Substitutions in a minibinder against an RCK domain protein

The target is an RCK N-terminal domain-containing protein from Candidatus Nanohaloarchaea, possibly just one domain of it. Its binding site is a largely helical surface where nonpolar side chains lie among acidic ones. All structures and binding effects here are computed, with nothing measured experimentally.

Target: MFETVAIGFATTTLIAHLVEDREQYIFDKIFSQYDLDSEKSYVPNDIENHVILAGYDWKTKDLEKVVDNDVIVADYSLERIQDAEEKDLPHVLADLHSDEAWEKLEVEKASVIVSAIDDSKLVHKIEGLDVEAEKIVLTSDSDEVRDELREMLSEALK

Starting binder, 65 residues and the first running best: SNPEEKKKRRKELVEFIKEEIPEYEALLKIVEKQNTPESAEQRKRIKEMIKRLKAHLKDVEKALQ

Structure prediction before any mutation:
């Protein structure tokens, strides 16, 4: 009984270390060694009242077409950032778990943050941001998610 | 930095990511055998890590071509 409990606690602690404590080290190393500095990001000077698309995948693509506001795309995937670049959209290649990423996005001046990323830690971080921007977070994978995001975004921008 | 150093660092990064993915895949199998509320959250978190690692690997490998 004590051995089983001790083994359980050690396994839980090891798992927490490998997921929570090591995660930051791994992705900081990926971004620093991948050389993902400002060369892969573009944010216009004096941008404000913009919409931040946190993640640029099938759920959020083309939301920029239904708003008059400036839009910034944020994603950790180079391919998705290149998709935004090809559409001449402002973009930041970054891991949104970091505070630095949100500073690059000028989040203090944004009107709306939209996220459809199914990442519970990221959802918690976005919901905890102390900013004026309205936060639209919808992690559903249903076919209706695109229409729901569009409706919520239109309502937020009234 | 010069192009050759960038390419070398990106190759090293590919090897780093390739070494990490199997470690987390093995960890996922261990956690999947546990039947506790804590293991459910851990499984979800480990799956998210693997997904992010694989996405970065794909992108870095593409950049090397």
């Amino acid at each position: 009984m004590f051995e089983t409990v001790a083994i359980g606690f050690a396994t839980t602690t090891l798992i927490a270390h490998l997921v929570e404590d090591r995660e930051q080290y791994i992705f900081d190393k990926i971004f620093s060694q991948y050389d993902l500095d400002s060369e892969k990001s573009y944010v216009p000077n004096d941008i404000e009242n913009h919409v931040i698309l946190a993640g640029y995948d099938w759920k959020t693509k083309d939301l920029e077409k239904v708003v008059d506001n400036d839009v910034i795309v944020a994603d950790y995937s180079l391919e998705r950032i290149q998709d935004a670049e090809e559409k001449d959209l402002p973009h930041v290649l970054a891991d949104l778990h970091s505070d630095e990423a949100w500073e690059k996005l000028e989040v203090e001046k944004a009107s709306v943050i939209v996220s459809a990323i199914d990442d519970s830690k990221l959802v918690h971080k976005i919901e905890g941001l102390d900013v004026e921007a309205e936060k639209i977070v919808l992690t559903s994978d249903s076919d209706e998610v695109r229409d729901e995001l569009r409706e919520m975004l239109s309502e937020a921008l009234k | 930095s010069n192009p050759e150093e960038k390419k070398k660092r990106r190759k090293e990064l590919v090897e780093f990511i390739k070494e990490e993915i199997p470690e987390y895949e093995a960890l996922l199998k261990i956690v999947e055998k546990q039947n506790t509320p804590e293991s459910a959250e851990q499984r979800k978190r480990i799956k998210e890590m693997i997904k992010r690692l694989k996405a970065h690997l794909k992108d870095v490998e593409k950049a090397l071509q």

Every substitution is made in the binder, on the running best.

Leu13, in the binder's first helix, packs against target Ile30, Gln33 and Tyr34. How is p.Leu13Ile expected to compare with the running best?

Result: Binding is likely improved, and Ile13 is kept. It packs only on target Gln33, so contacts do not explain the gain.

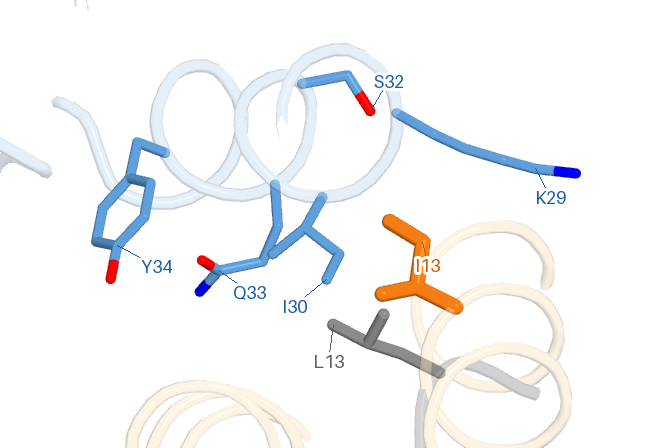
p.Leu13Ile near target Ile30, Gln33 and Tyr34, with the old side chain gray, the new one orange and target residues blue. Throughout, dashed lines are the polar contacts of just the one model drawn; the text follows the consensus of the predictions, so the two can differ.

Binder Ile17, in the same helix, rests on target Ile30. Is p.Ile17Tyr predicted to bind more strongly or more weakly?

Result: Far more weakly, with no reliable placement on the target. The bulky ring probably cannot fit this space.

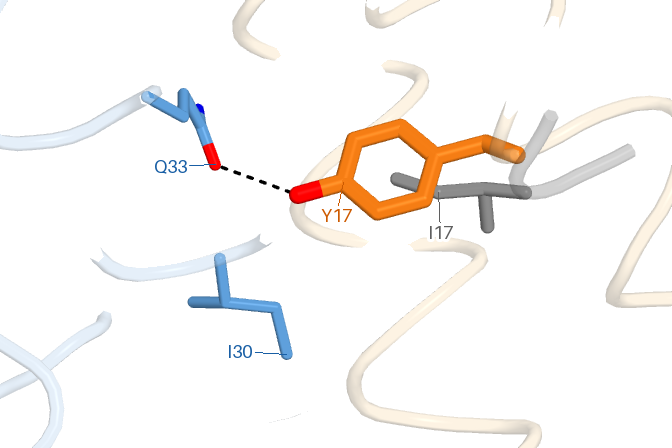
p.Ile17Tyr near target Ile30 and Gln33.

Binder Arg10 touches target Leu36 and forms a salt bridge with Asp37, while second-helix Lys51 has no stable contact. Does p.Arg10Tyr/p.Lys51His give better predicted affinity?

Result: Yes, and both are kept. Tyr10 packs on target Tyr34 and Leu78 and hydrogen-bonds to Asp37, while His51 stays unengaged. Tyrosine's ring and hydroxyl plausibly suit this mixed surface, though neither substitution is tested alone.

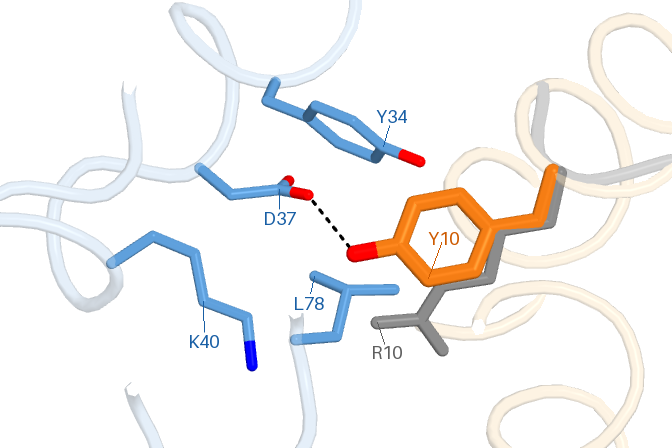
p.Arg10Tyr near target Tyr34, Asp37 and Leu78, with the old binder overlaid on the new pose.

Binder Glu48, in the second helix, lies near the like-charged target Asp119. Does modelled binding drop with p.Glu48Asn?

Result: Yes, it drops. Asn48 only grazes target Asp119. Removing a repulsion ought to help, so the contacts leave this unexplained.

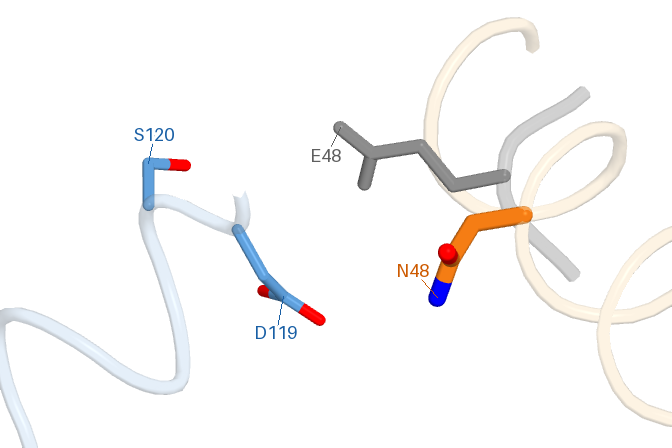
p.Glu48Asn near target Asp119 and Ser120.

Binder Lys6 touches target Asp37, pairs with Glu39 and sits near the positive Lys40. At the binder's far end, Ala63 brushes target Leu78. Is p.Lys6Arg/p.Ala63Leu a predicted gain or loss?

Result: Seemingly a loss. Leu63 packs on target Leu78, but Arg6 scarcely reaches Asp37. The salt bridges to target Glu39, Asp37 (from binder Arg9) and Glu79 (from binder Lys62) vanish, perhaps outweighing the added packing.

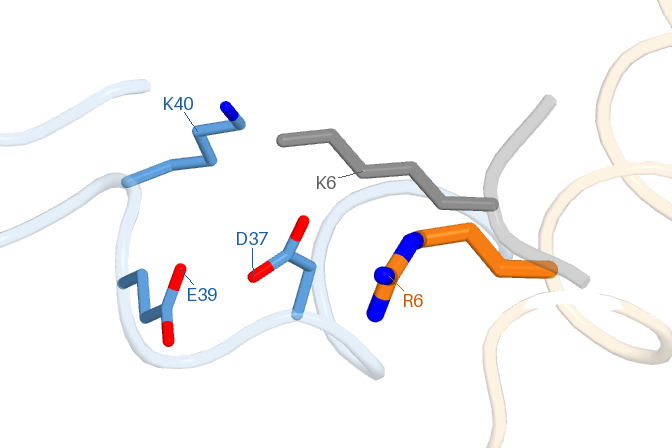
p.Lys6Arg near target Asp37, Glu39 and Lys40.

The binder's terminal Ser1 skims target Leu36 and Asp37, and Glu48 still neighbors target Asp119. What happens to predicted binding with p.Ser1Leu/p.Glu48Asn?

Result: It probably deteriorates sharply. Leu1 finds no lasting contact, Asn48 hardly meets target Asp119, and the bridges from binder Arg9 and Lys62 disappear. Asn48 alone costs less, suggesting that leucine suits this polar edge poorly.

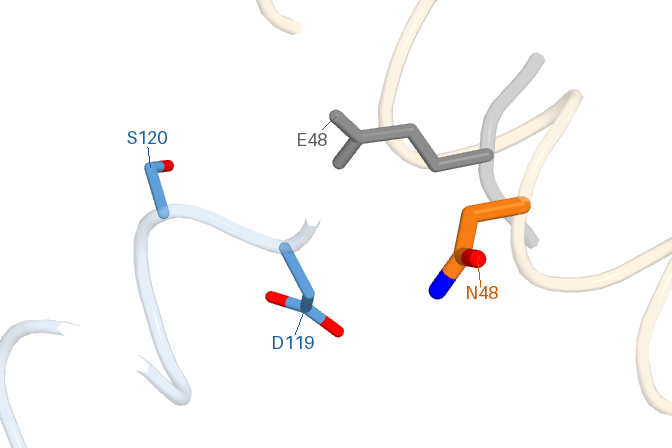
p.Glu48Asn near target Asp119 and Ser120.

Binder Leu27, in the first helix, packs against target Ile15. What is the expected outcome of p.Leu27Glu?

Result: Binding is likely impaired. Glu27 merely grazes target Thr4, and binder Val31 also loses target Ile15. A charge appears unwelcome on this nonpolar patch.

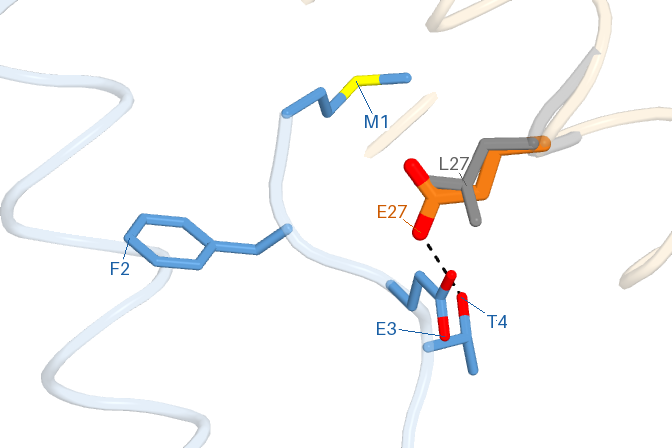
p.Leu27Glu near target Phe2, Glu3 and Thr4, with the old binder overlaid on the new pose.

Binder Lys6 lies by target Asp37, Glu39 and Lys40, binder Glu23 has no steady partner, and binder Gln42 touches target Thr12 and Ala16. Binder Arg52 bridges target Glu23 and Asp95, packs on Phe27 and hydrogen-bonds to His97. Is p.Lys6Arg/p.Glu23Arg/p.Gln42Lys/p.Arg52Lys modelled as stronger or weaker?

Result: Much weaker, and no credible complex emerges. Lysine may be unable to reproduce arginine's network at position 52, but four simultaneous substitutions obscure the cause.

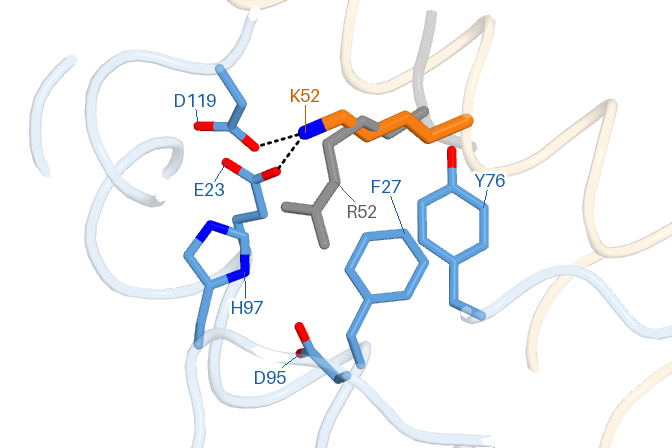
p.Arg52Lys near target Glu23, Phe27, Asp95 and His97.

Binder Arg52 has those same partners. Further along its helix, Asp59 hydrogen-bonds to target Ser77 and the backbone of Leu78 and Glu79. Does p.Arg52Asn/p.Asp59Leu improve computed affinity?

Result: No, it is far poorer. Asn52 retains only target Phe27, and Leu59 packs on target Lys40 and Leu78. Losing both polar networks is the likely cause, with each one's share unknown.

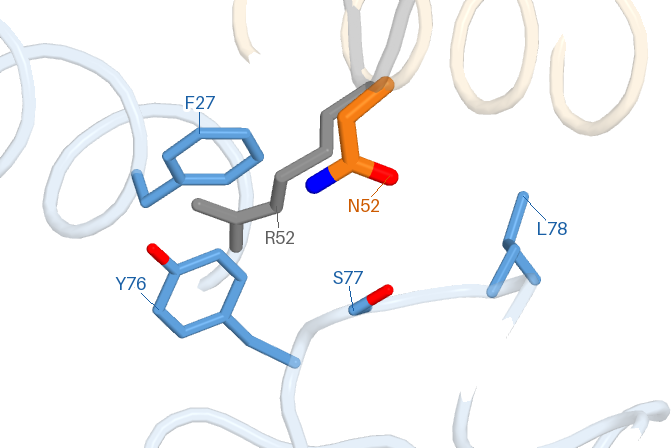
p.Arg52Asn near target Phe27 and Tyr76, with the old binder overlaid on the new pose.

Binder Glu20 pairs with target Arg22 and touches Ile26, while binder Lys54 has no regular contact. Binder Val60 and Ala63 brush target Leu78, and Val60 also brushes target Tyr34. Does predicted binding drop with p.Glu20Val/p.Lys54Arg/p.Val60Phe/p.Ala63Leu?

Result: No, it climbs, and all four are kept. Phe60 packs on target Gln33 and Tyr34, Val20 and Leu63 make only glancing contacts, and Arg54 stays unengaged. The ring may fill spare room, but its contribution is not isolated.

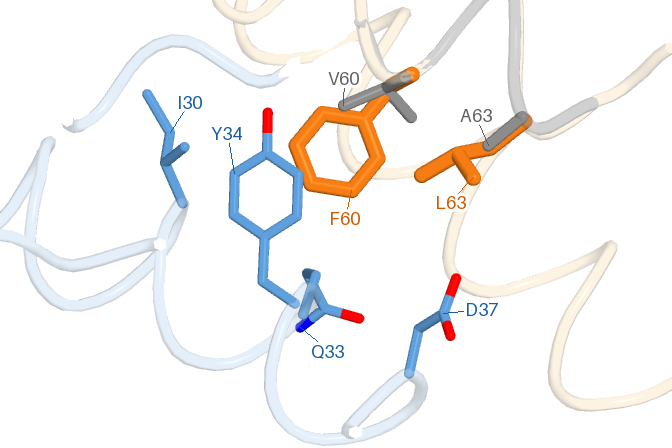
p.Val60Phe/p.Ala63Leu near target Ile30, Gln33 and Tyr34, with the old binder overlaid on the new pose.

In this new running best, Leu27 still rests on target Ile15. Is p.Leu27Glu now a predicted gain or loss?

Result: Seemingly a loss. Glu27 holds no contact, and binder Val31 and Gln42 lose target Ile15. Leucine probably supports this whole cluster.

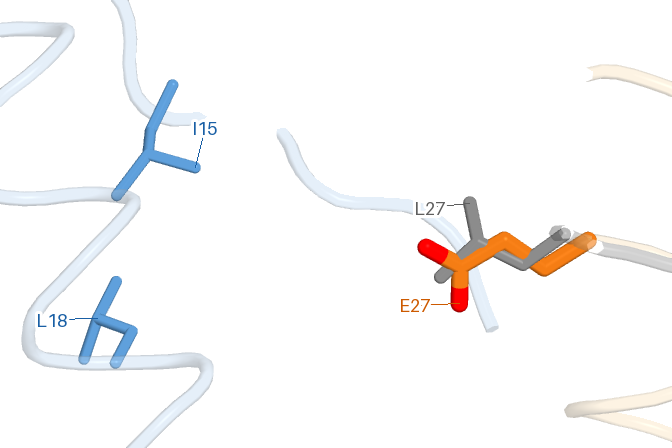
p.Leu27Glu near target Ile15 and Leu18.

Binder Arg9 packs on target Gln33 and Leu36, and binder Leu27 on target Ile15. What happens to modelled binding with p.Arg9Asp/p.Leu27Gln?

Result: It probably deteriorates. Asp9 just brushes target Gln33, Gln27 shifts to target Phe9, and the cluster around target Ile15 again comes apart. Either the shorter acidic side chain or the polar one could be responsible.

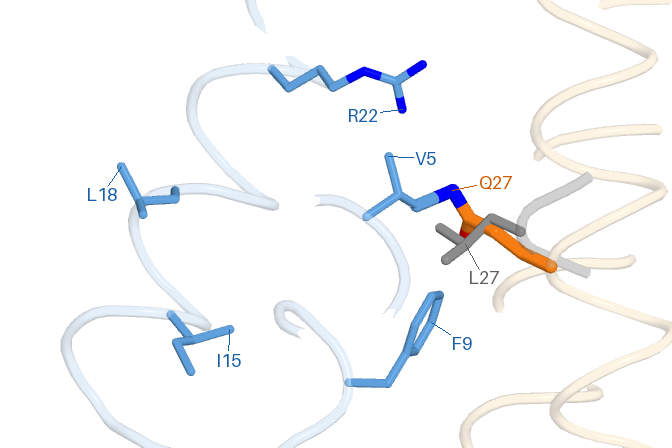
p.Leu27Gln near target Phe9, Ile15 and Leu18.

Binder Phe16, in the first helix, lies against target Tyr25, Ile26 and Lys29, and binder Phe60 against target Gln33 and Tyr34. What is expected of p.Phe16Ala/p.Phe60Leu?

Result: Binding is likely severely impaired. Ala16 loses all steady contact, and Leu60 keeps only target Tyr34. Removing two rings presumably strips away too much buried surface.

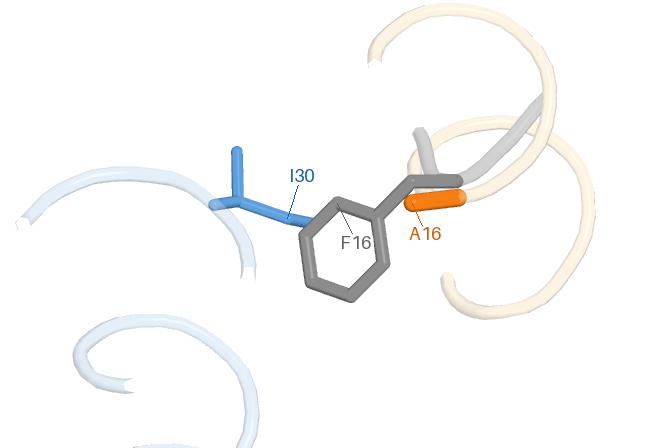
p.Phe16Ala near target Ile30, with the old binder overlaid on the new pose.

Binder Glu48 remains near target Asp119, and binder Ala55 lightly touches target Tyr76. Is p.Glu48Asn/p.Ala55Thr predicted to be stronger or weaker?

Result: Stronger, and both are kept. Asn48 now hydrogen-bonds to target Asp119, and Thr55 packs on target Tyr76 and Ser77. Since Asn48 alone hurts in an earlier design, the gain may depend on Thr55 or the changed background.

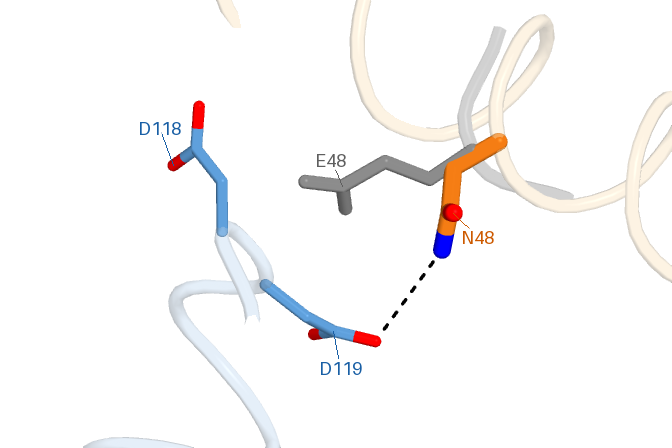
p.Glu48Asn near target Asp118 and Asp119.

Binder Ile13 now nestles against target Lys29, Ile30 and Gln33. Does p.Ile13Phe give better predicted affinity?

Result: No, far poorer, with no dependable pose. A site that accepts leucine or isoleucine probably lacks room for a ring.

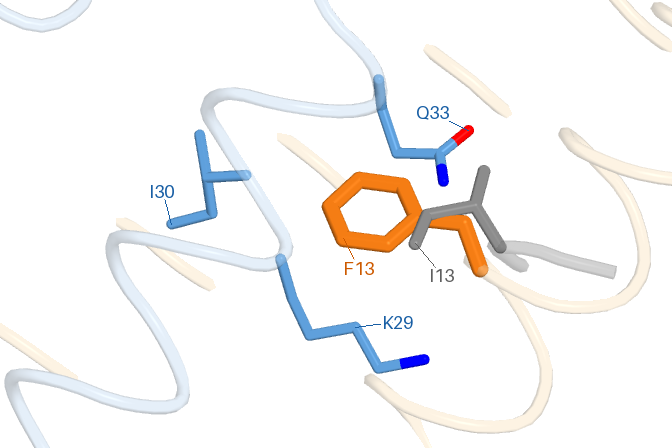
p.Ile13Phe near target Lys29, Ile30 and Gln33.

Binder Lys6 now forms a salt bridge with target Asp37. Does computed binding drop with p.Lys6Arg?

Result: No, it climbs, and Arg6 is kept. It packs on target Asp37, which also gains a hydrogen bond from binder Ser1 and a salt bridge from binder Arg9. That network may explain the gain. Earlier variants containing Arg6 lose ground, so context seems to matter.

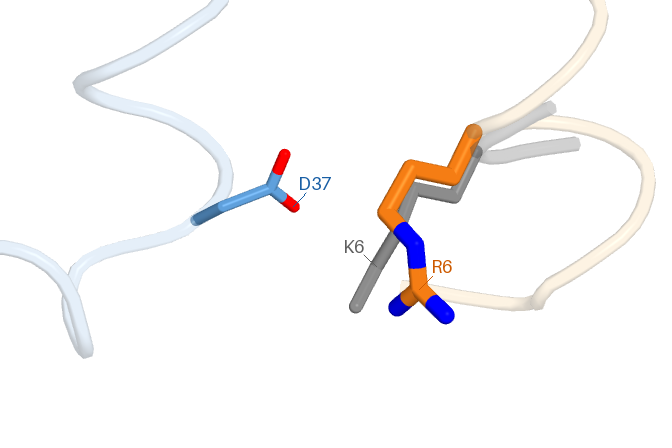
p.Lys6Arg near target Asp37.

This variant is the best overall, predicted to bind far better than the starting design: SNPEERKKRYKEIVEFIKEVIPEYEALLKIVEKQNTPESAEQRKRIKNMIHRLRTHLKDFEKLLQ

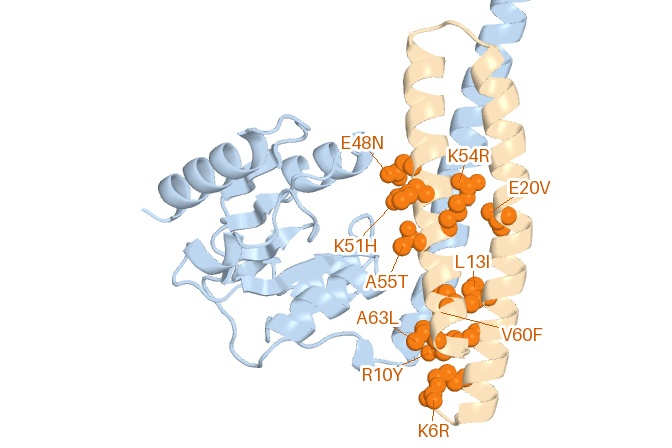
The final complex, with the target pale blue, the binder pale orange and side chains that differ from the start as orange spheres.

The predictions favor a closely fitted nonpolar core. Binder positions 13 and 17 suit isoleucine against target Ile30, and Leu27 suits target Ile15. Binder Phe16 and Phe60 cover the target helix from Tyr25 to Tyr34, while binder Met49, Leu53 and His56, never varied, pack on target Phe27.

Around that core, the favored design pairs binder Arg52 with target Glu23 and Asp95, and binder Asp59 with the backbone of target Leu78. It gathers binder Ser1, Arg6, Arg9 and Tyr10 around target Asp37, and carries Asn48 together with Thr55, the latter against target Tyr76.

The predictions argue against aromatic rings at binder positions 13 and 17, a charged or polar residue at 27, shrinking both 16 and 60, and giving up the polar networks at 52 and 59. Substitutions at 6 and 48 need judging afresh in each background.